Biochemist: The target is a lecithin retinol acyltransferase family protein from Alteromonadales: MKQKLKIGDILYRSKNLVEHAGAYLDDNRVIHNTPDGDVEICTVEQFADGKNIKVVTSGLTALQTQQFQERAKSKLDQSNRYNVFSFNCEQLVSEIINGEASSPQVKGAVMGTLAAMLLAKASNSKHPLWFAFAGGLLGCTMVNAKREYDFIVTT

The starting minibinder is: SLAAVRRFLRIIEEVLEDLDEIERILNSIFDKVNKPRIKAKRDAKAGLNRPKYLFWREARAYVMMGLQVTALTQDEARKLYRAVKKLEKKVEAQ

Computed backbone of the complex, before any changes:
Amino acid sequence: MKQKLKIGDILYRSKNLVEHAGAYLDDNRVIHNTPDGDVEICTVEQFADGKNIKVVTSGLTALQTQQFQERAKSKLDQSNRYNVFSFNCEQLVSEIINGEASSPQVKGAVMGTLAAMLLAKASNSKHPLWFAFAGGLLGCTMVNAKREYDFIVTT
Amino acid sequence: SLAAVRRFLRIIEEVLEDLDEIERILNSIFDKVNKPRIKAKRDAKAGLNRPKYLFWREARAYVMMGLQVTALTQDEARKLYRAVKKLEKKVEAQ
Repeated sequence: MKQKLKIGDILYRSKNLVEHAGAYLDDNRVIHNTPDGDVEICTVEQFADGKNIKVVTSGLTALQTQQFQERAKSKLDQSNRYNVFSFNCEQLVSEIINGEASSPQVKGAVMGTLAAMLLAKASNSKHPLWFAFAGGLLGCTMVNAKREYDFIVTT
Repeated sequence: SLAAVRRFLRIIEEVLEDLDEIERILNSIFDKVNKPRIKAKRDAKAGLNRPKYLFWREARAYVMMGLQVTALTQDEARKLYRAVKKLEKKVEAQ
């Protein structure tokens, strides 16, 4: 009947090799960024893009909720300035929720890439760039496979 | 051992060189992806070939993500290099 989504919940849906993330505002509204990097609000159904939405609850206090709402408004007001340096939707969501940009998917890709490239050089591989790509992809995939979700919204 | 530490430093240096090459490749790919995206966006506004615009838009987004991961991996590799360099100095002093 009623949605279990609360202000500040993190929404994930699949997008090819990565997970697309958004943050729940209220009244069926989700803040996220587009592939062109614009920050926008859409409906939960629009965010889902025909897929299930996997939710991580944020459990915000009243003060944290106020801070979340202020940061979301600020990001929307700066939308055309939210440029090529912040294409990662997780970084946007983390900054709005916690005040600091962070992305487990990016961190996984970075550590996977580094580990694979170190291995390639230590083993004298002739294909270090392929190790970098595979390591990054594996690192991101492992992070997404390990993430625990609190519930799922079907649309 | 000191020799193992010095070998690891060389490996990290070689990784940084390869990351610089990856960065150059991704910048070249970005140039080749962004121009078709701009043209396809113009065509899509005129009601032509919207699927082509969606394709190039996504391709550009992935290239930008790749550039971000590359830059952050360079940062992590540099951090690792500095940490191992401090270890080298401690081992050398013994």

Structural biologist: All structures and outcomes here are computed predictions, not measurements, and real binding may differ.

Biochemist: Binder Ala61 rests against target Pro35. Is the binder improved by Ala61 to Trp?

Structural biologist: It appears not; predicted binding worsens sharply. No reliable pose emerges, so there are no contacts to explain why. The starting design remains our baseline.

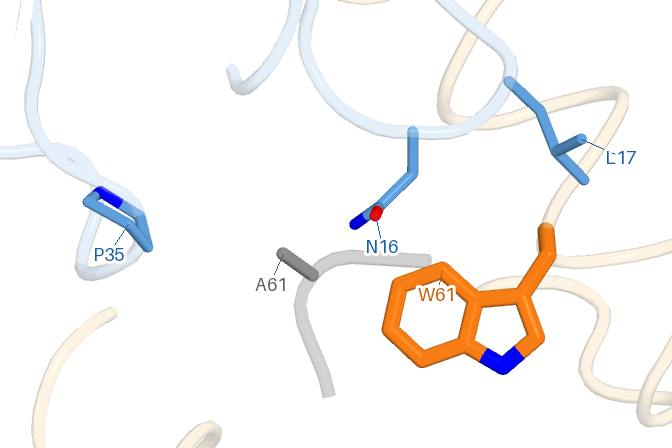
Ala61 to Trp overlaid on the baseline pose, with the old side chain gray, the new one orange, and target Asn16, Leu17 and Pro35 blue. These views use one predicted model apiece and draw its polar contacts as dashes; a bond that most other predictions lack is treated as absent in the text.

Biochemist: Binder Glu21 grazes target Leu129, and binder Tyr62 hydrogen-bonds to the target's Lys15 backbone. Is combining Glu21 to Ala, Ala61 to Met and Tyr62 to Phe an upgrade?

Structural biologist: No, more of a predicted sidegrade. Met61 touches target Lys15 and Pro35, but Phe62, lacking a hydroxyl, loses the hydrogen bond, and Ala21 makes no lasting contact. Gains and losses may cancel.

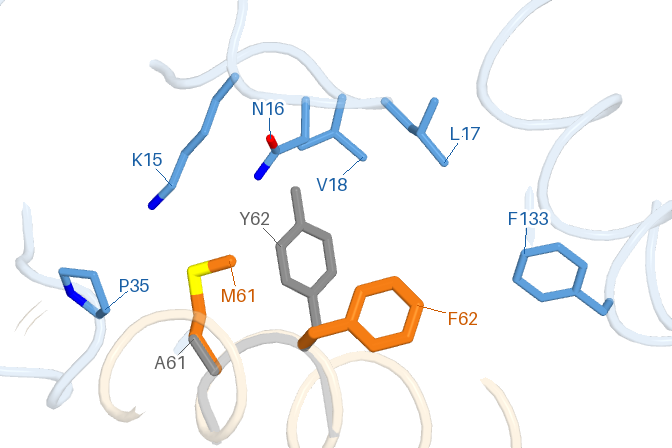
Ala61 to Met and Tyr62 to Phe, with target Lys15, Pro35 and Phe133.

Biochemist: Binder Arg57 lies against target Pro35 and Asp36, and binder Leu72 against target Val110. Does binding get worse or better with Arg57 to Tyr, Ala61 to Ile and Leu72 to Phe?

Structural biologist: Much worse, the prediction says, with no credible placement. Losing a positive charge near Asp36 or crowding Val110 could contribute, but the edits cannot be separated.

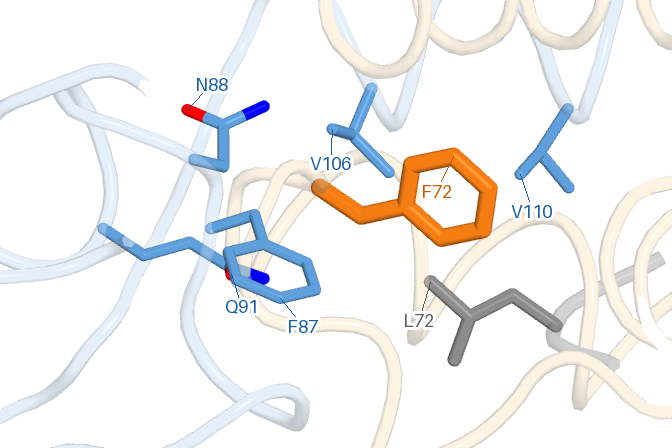
Leu72 to Phe on the baseline pose, near target Gln91, Val106 and Val110.

Biochemist: Binder Val15 touches target Met117, Leu118 and Lys121; binder Leu19 also meets Met117, and binder Ala77 skims target Leu114. Is the design improved by Val15 to Ile, Leu19 to Val and Ala77 to Asp?

Structural biologist: It appears not; modelled binding falls steeply, and the pose is uncertain. This greasy target helix may tolerate reshaped packing or a nearby charge poorly.

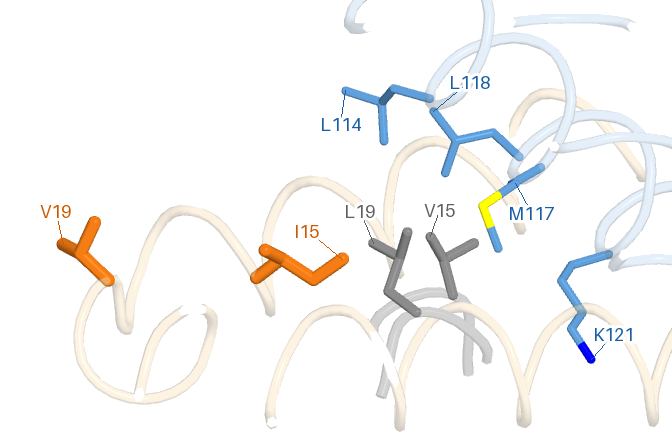
Val15 to Ile and Leu19 to Val on the baseline pose, near target Met117 and Leu118.

Biochemist: Binder Val69 sits against target Ala109 and Val110, while binder Met64 has no stable contact. Is Leu19 to Tyr with Met64 to Phe and Val69 to Trp an upgrade?

Structural biologist: No, a large predicted downgrade, without a dependable pose. Three new aromatic rings may be too bulky to let the helices settle together.

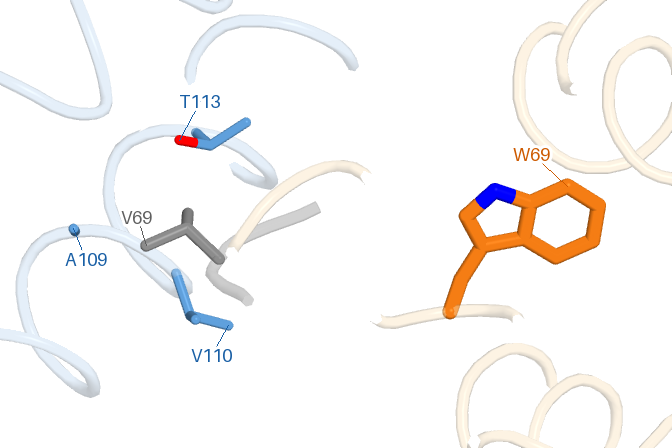
Val69 to Trp on the baseline pose, near target Ala109, Val110 and Thr113.

Biochemist: Binder Arg37 forms a salt bridge with target Asp36, and binder Ser28 has no regular partner. Is binding worse or better with Ser28 to Lys, Arg37 to Tyr and Ala61 to Trp?

Structural biologist: Better, by prediction, and all three edits enter the baseline. Tyr37 touches and hydrogen-bonds to Asp36. Trp61 nestles against target Lys15, Val18 and Pro35 and hydrogen-bonds to the target's Phe87 backbone, while Lys28 stays unengaged. Since Trp61 alone fares badly, its fit seems to depend on one or both companion edits.

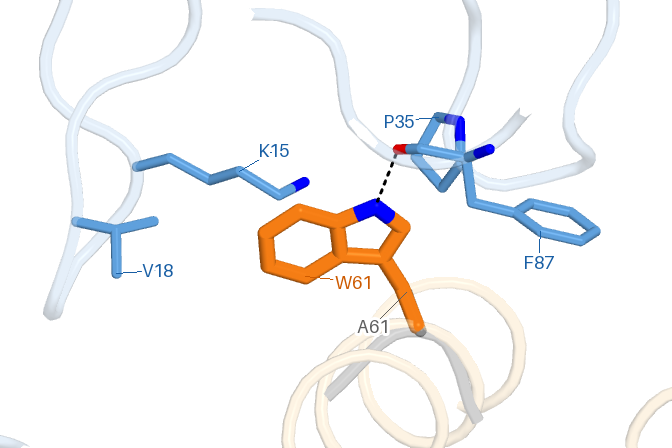
Ala61 to Trp among target Lys15, Val18, Pro35 and Phe87.

Biochemist: Binder Met64 now contacts target Phe87, whereas binder Glu13 and Val91 lack steady target contacts. Is the binder improved by Glu13 to Pro, Met64 to Arg and Val91 to Leu?

Structural biologist: It appears not; expected binding is far weaker, with no convincing pose. Proline may disrupt the binder's first helix, and arginine may suit Phe87 less than methionine does.

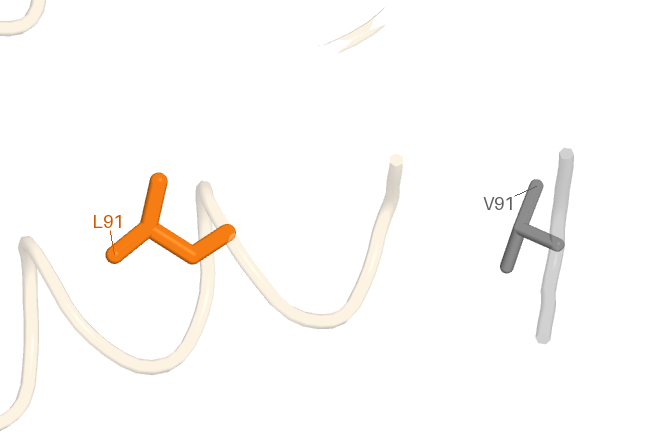
Val91 to Leu on the baseline pose, with no target residue close enough to draw.

Biochemist: Binder Arg60 just brushes target Pro35. Is Arg60 to Lys, together with Leu19 to Arg and Met64 to Tyr, an upgrade?

Structural biologist: No, a severe computed downgrade, leaving the placement unresolved. One suspect is the charge introduced where Leu19 meets the target's nonpolar Met117.

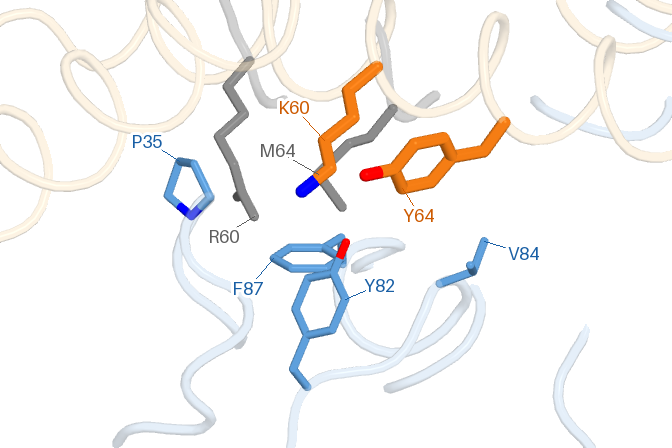
Met64 to Tyr and Arg60 to Lys on the baseline pose, near target Pro35, Tyr82 and Phe87.

Biochemist: Given that light touch on Pro35, does binding get worse or better with Arg60 to Val alone?

Structural biologist: Worse, most likely, as modelled. Val60 and binder Met64 reach target Phe85, but binder Gln68 loses its hydrogen bond to target Gln91. The interface may shift unfavorably despite the added contacts.

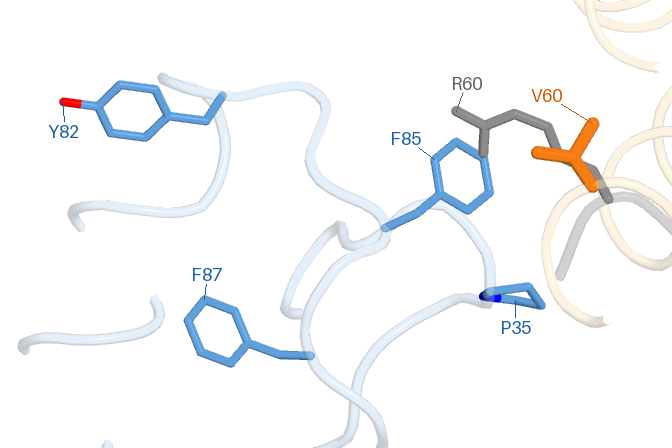
Arg60 to Val, with target Pro35, Phe85 and Phe87.

Biochemist: Binder Glu14 leans on target Lys121. Is the design improved by Glu14 to Val?

Structural biologist: It appears not; predicted binding hardly changes. Valine still touches Lys121, suggesting that this contact does not need a negative charge.

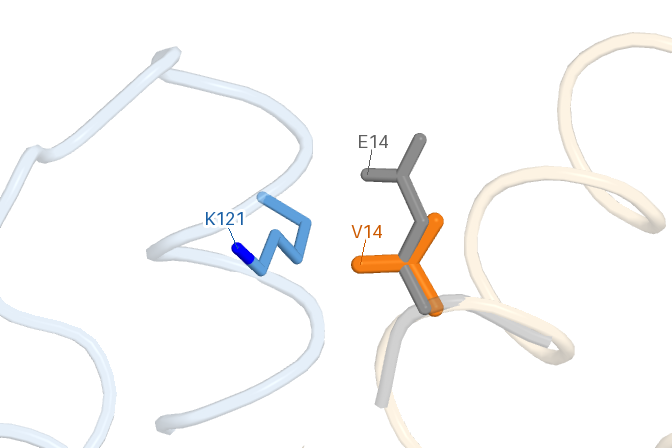
Glu14 to Val beside target Lys121.

Biochemist: Leu72, in the binder's second helix, presses on target Val110. Is Leu72 to Gly an upgrade?

Structural biologist: Yes, a predicted upgrade, and it joins the baseline. Gly72 scarcely reaches Val110, but binder Gln68 gains contact with target Val106. Although glycine usually destabilizes helices, removing the side chain may let this one sit closer.

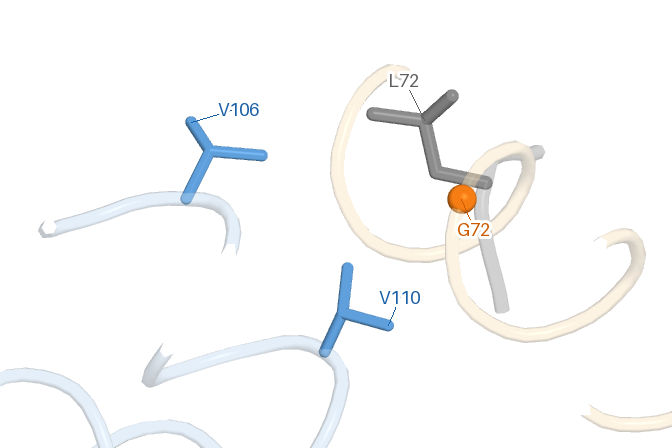
Leu72 to Gly, with target Val106 and Val110.

Biochemist: Binder Arg60 now skims target Pro35, Asp36 and Phe87. Is binding worse or better with Arg60 to Ser?

Structural biologist: Worse, according to the prediction. Ser60 meets Pro35, but binder Tyr53 loses its hydrogen bond to Asp36 and binder Arg57 its salt bridge. New packing nearby apparently cannot compensate. Arg60 may help align the surrounding polar contacts.

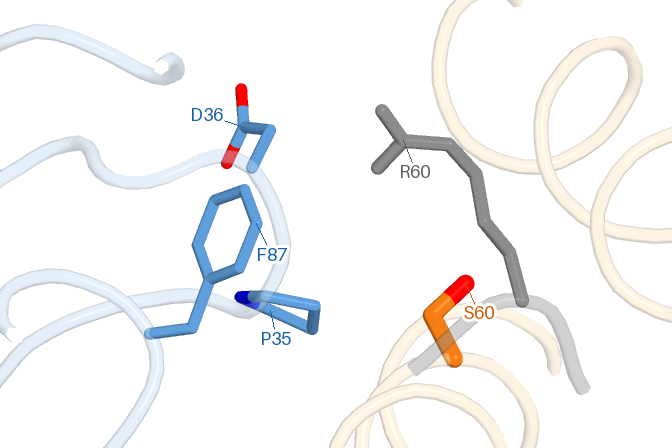
Arg60 to Ser, with target Pro35, Asp36 and Phe87.

Biochemist: Binder Ile22 contacts target Met117 and Leu129. Is the binder improved by Ile22 to Met?

Structural biologist: It appears not; computed binding stays about level. Met22 keeps Leu129 and trades Met117 for target Ala132, plausibly an even exchange of nonpolar contacts.

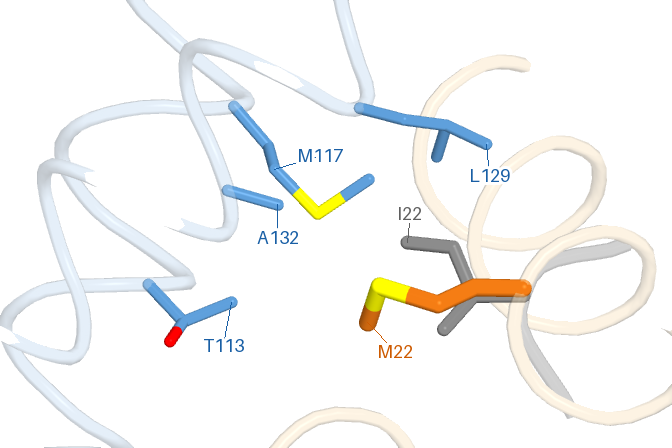
Ile22 to Met, with target Met117, Leu129 and Ala132.

Biochemist: Binder Val15 currently rests on target Met117 and Leu118. Is Val15 to Ala an upgrade?

Structural biologist: No, more of a sidegrade in the model. Alanine only grazes those residues, but binder Asp18 picks up Met117, perhaps making up the difference.

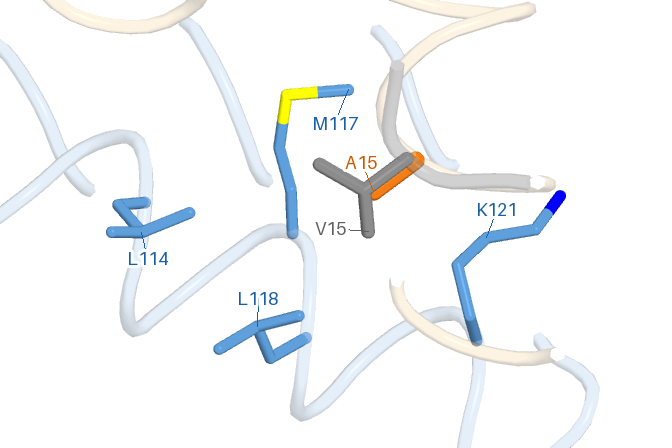
Val15 to Ala, with target Met117, Leu118 and Lys121.

Biochemist: Binder Ile11 touches target Leu118 and Ala122, binder Tyr53 hydrogen-bonds to target Asp36, and binder Glu58 forms a salt bridge with target Lys15. Is binding worse or better with Ile11 to Val, Tyr53 to Ile and Glu58 to Ala?

Structural biologist: Worse is the expectation. Val11 shifts to target Lys121, while Ile53 and Ala58 disengage. Losing two polar links is a likely cause, though neither is tested alone.

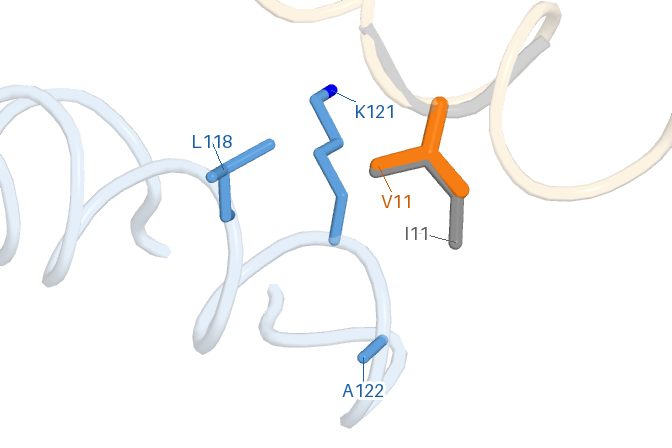
Ile11 to Val, with target Leu118, Lys121 and Ala122.

Biochemist: The baseline keeps that Glu58 bridge, with Leu19 on target Met117 and Val69 on target Ala109 and Val110. Is it improved by Leu19 to Val, Glu58 to Asn and Val69 to Phe?

Structural biologist: It appears not; predicted binding worsens. Val19 retains Met117, but neutral Asn58 loses the bridge, and Phe69 swaps Val110 for target Val106. Either lost charge or added bulk could be responsible.

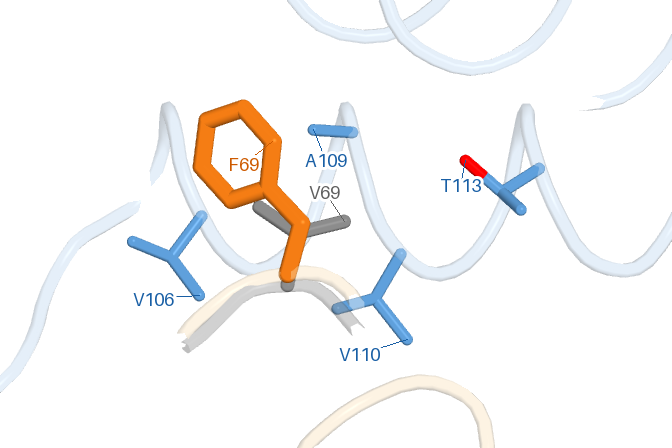
Val69 to Phe, with target Val106, Ala109 and Val110.

Biochemist: Binder Ile11 still lies against target Leu118 and Ala122. Is Ile11 to Asp an upgrade?

Structural biologist: No, a modelled sidegrade. Asp11 moves to target Lys121, which also gains a salt bridge with binder Glu14. That may offset the lost hydrophobic packing.

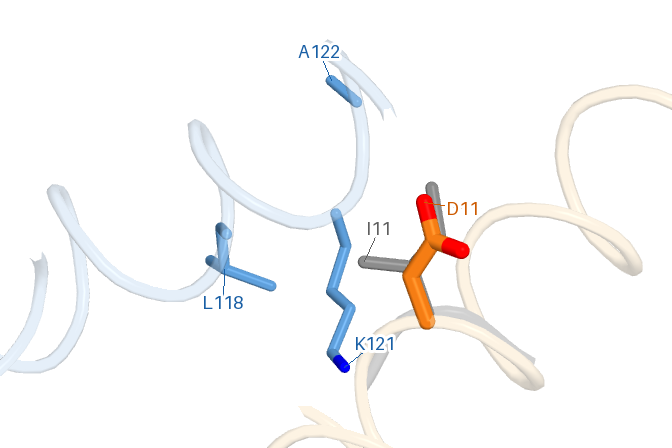
Ile11 to Asp, with target Leu118, Lys121 and Ala122.

Biochemist: Where binder Val15 meets target Met117 and Leu118, does Val15 to Phe make binding worse or better?

Structural biologist: Worse, going by the prediction. The ring contacts target Leu114 and Met117, and both it and binder Ile11 lose Leu118. Its bulk probably disturbs the fit between the helices.

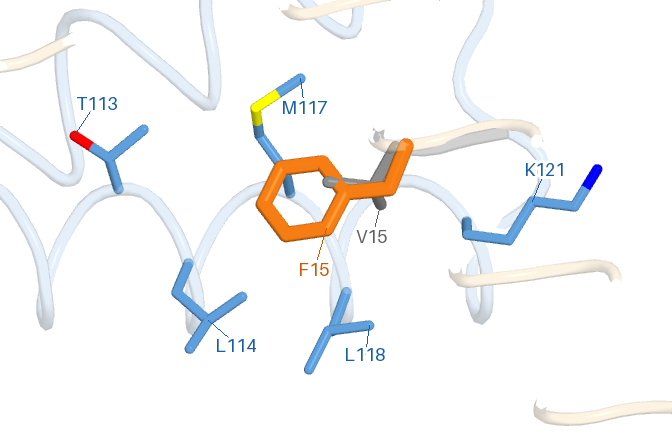
Val15 to Phe, with target Leu114, Met117 and Leu118.

Biochemist: Which design is best overall?

Structural biologist: The one carrying Ser28 to Lys, Arg37 to Tyr, Ala61 to Trp and Leu72 to Gly, predicted to bind far better than the start, with a confidently modelled interface: SLAAVRRFLRIIEEVLEDLDEIERILNKIFDKVNKPYIKAKRDAKAGLNRPKYLFWREARWYVMMGLQVTAGTQDEARKLYRAVKKLEKKVEAQ

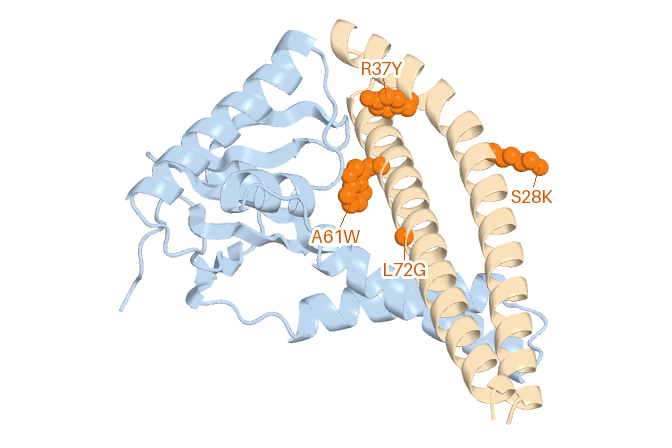
The final complex, with the target pale blue, the binder pale orange and side chains changed from the start as orange spheres.

Biochemist: What does this target want from a binder?

Structural biologist: At the target's Lys15, Pro35 and Asp36 patch, the predictions favor aromatic packing with polar anchors. Binder Tyr37, Tyr53 and Arg57 surround Asp36, while binder Glu58 and Tyr62 engage Lys15. Binder Trp61 fits here in the company of Tyr37 and Lys28, and Arg60 is preferred over valine or serine despite its faint contacts. Nearby, binder Met64 and Met65 cover target Phe87, and binder Gln68 hydrogen-bonds to target Asn88 and Gln91.

Along the target helix from Ala109 to Leu118, they favor modest nonpolar side chains at binder positions 15, 19, 22 and 69, and glycine over leucine at 72. Binder positions 11 and 14 are more forgiving. They disfavor phenylalanine at 15 and, judging only from combined edits, large rings at 19 or 69, arginine at 19 or 64, proline within the first helix, and removal of the polar links at 53 and 58.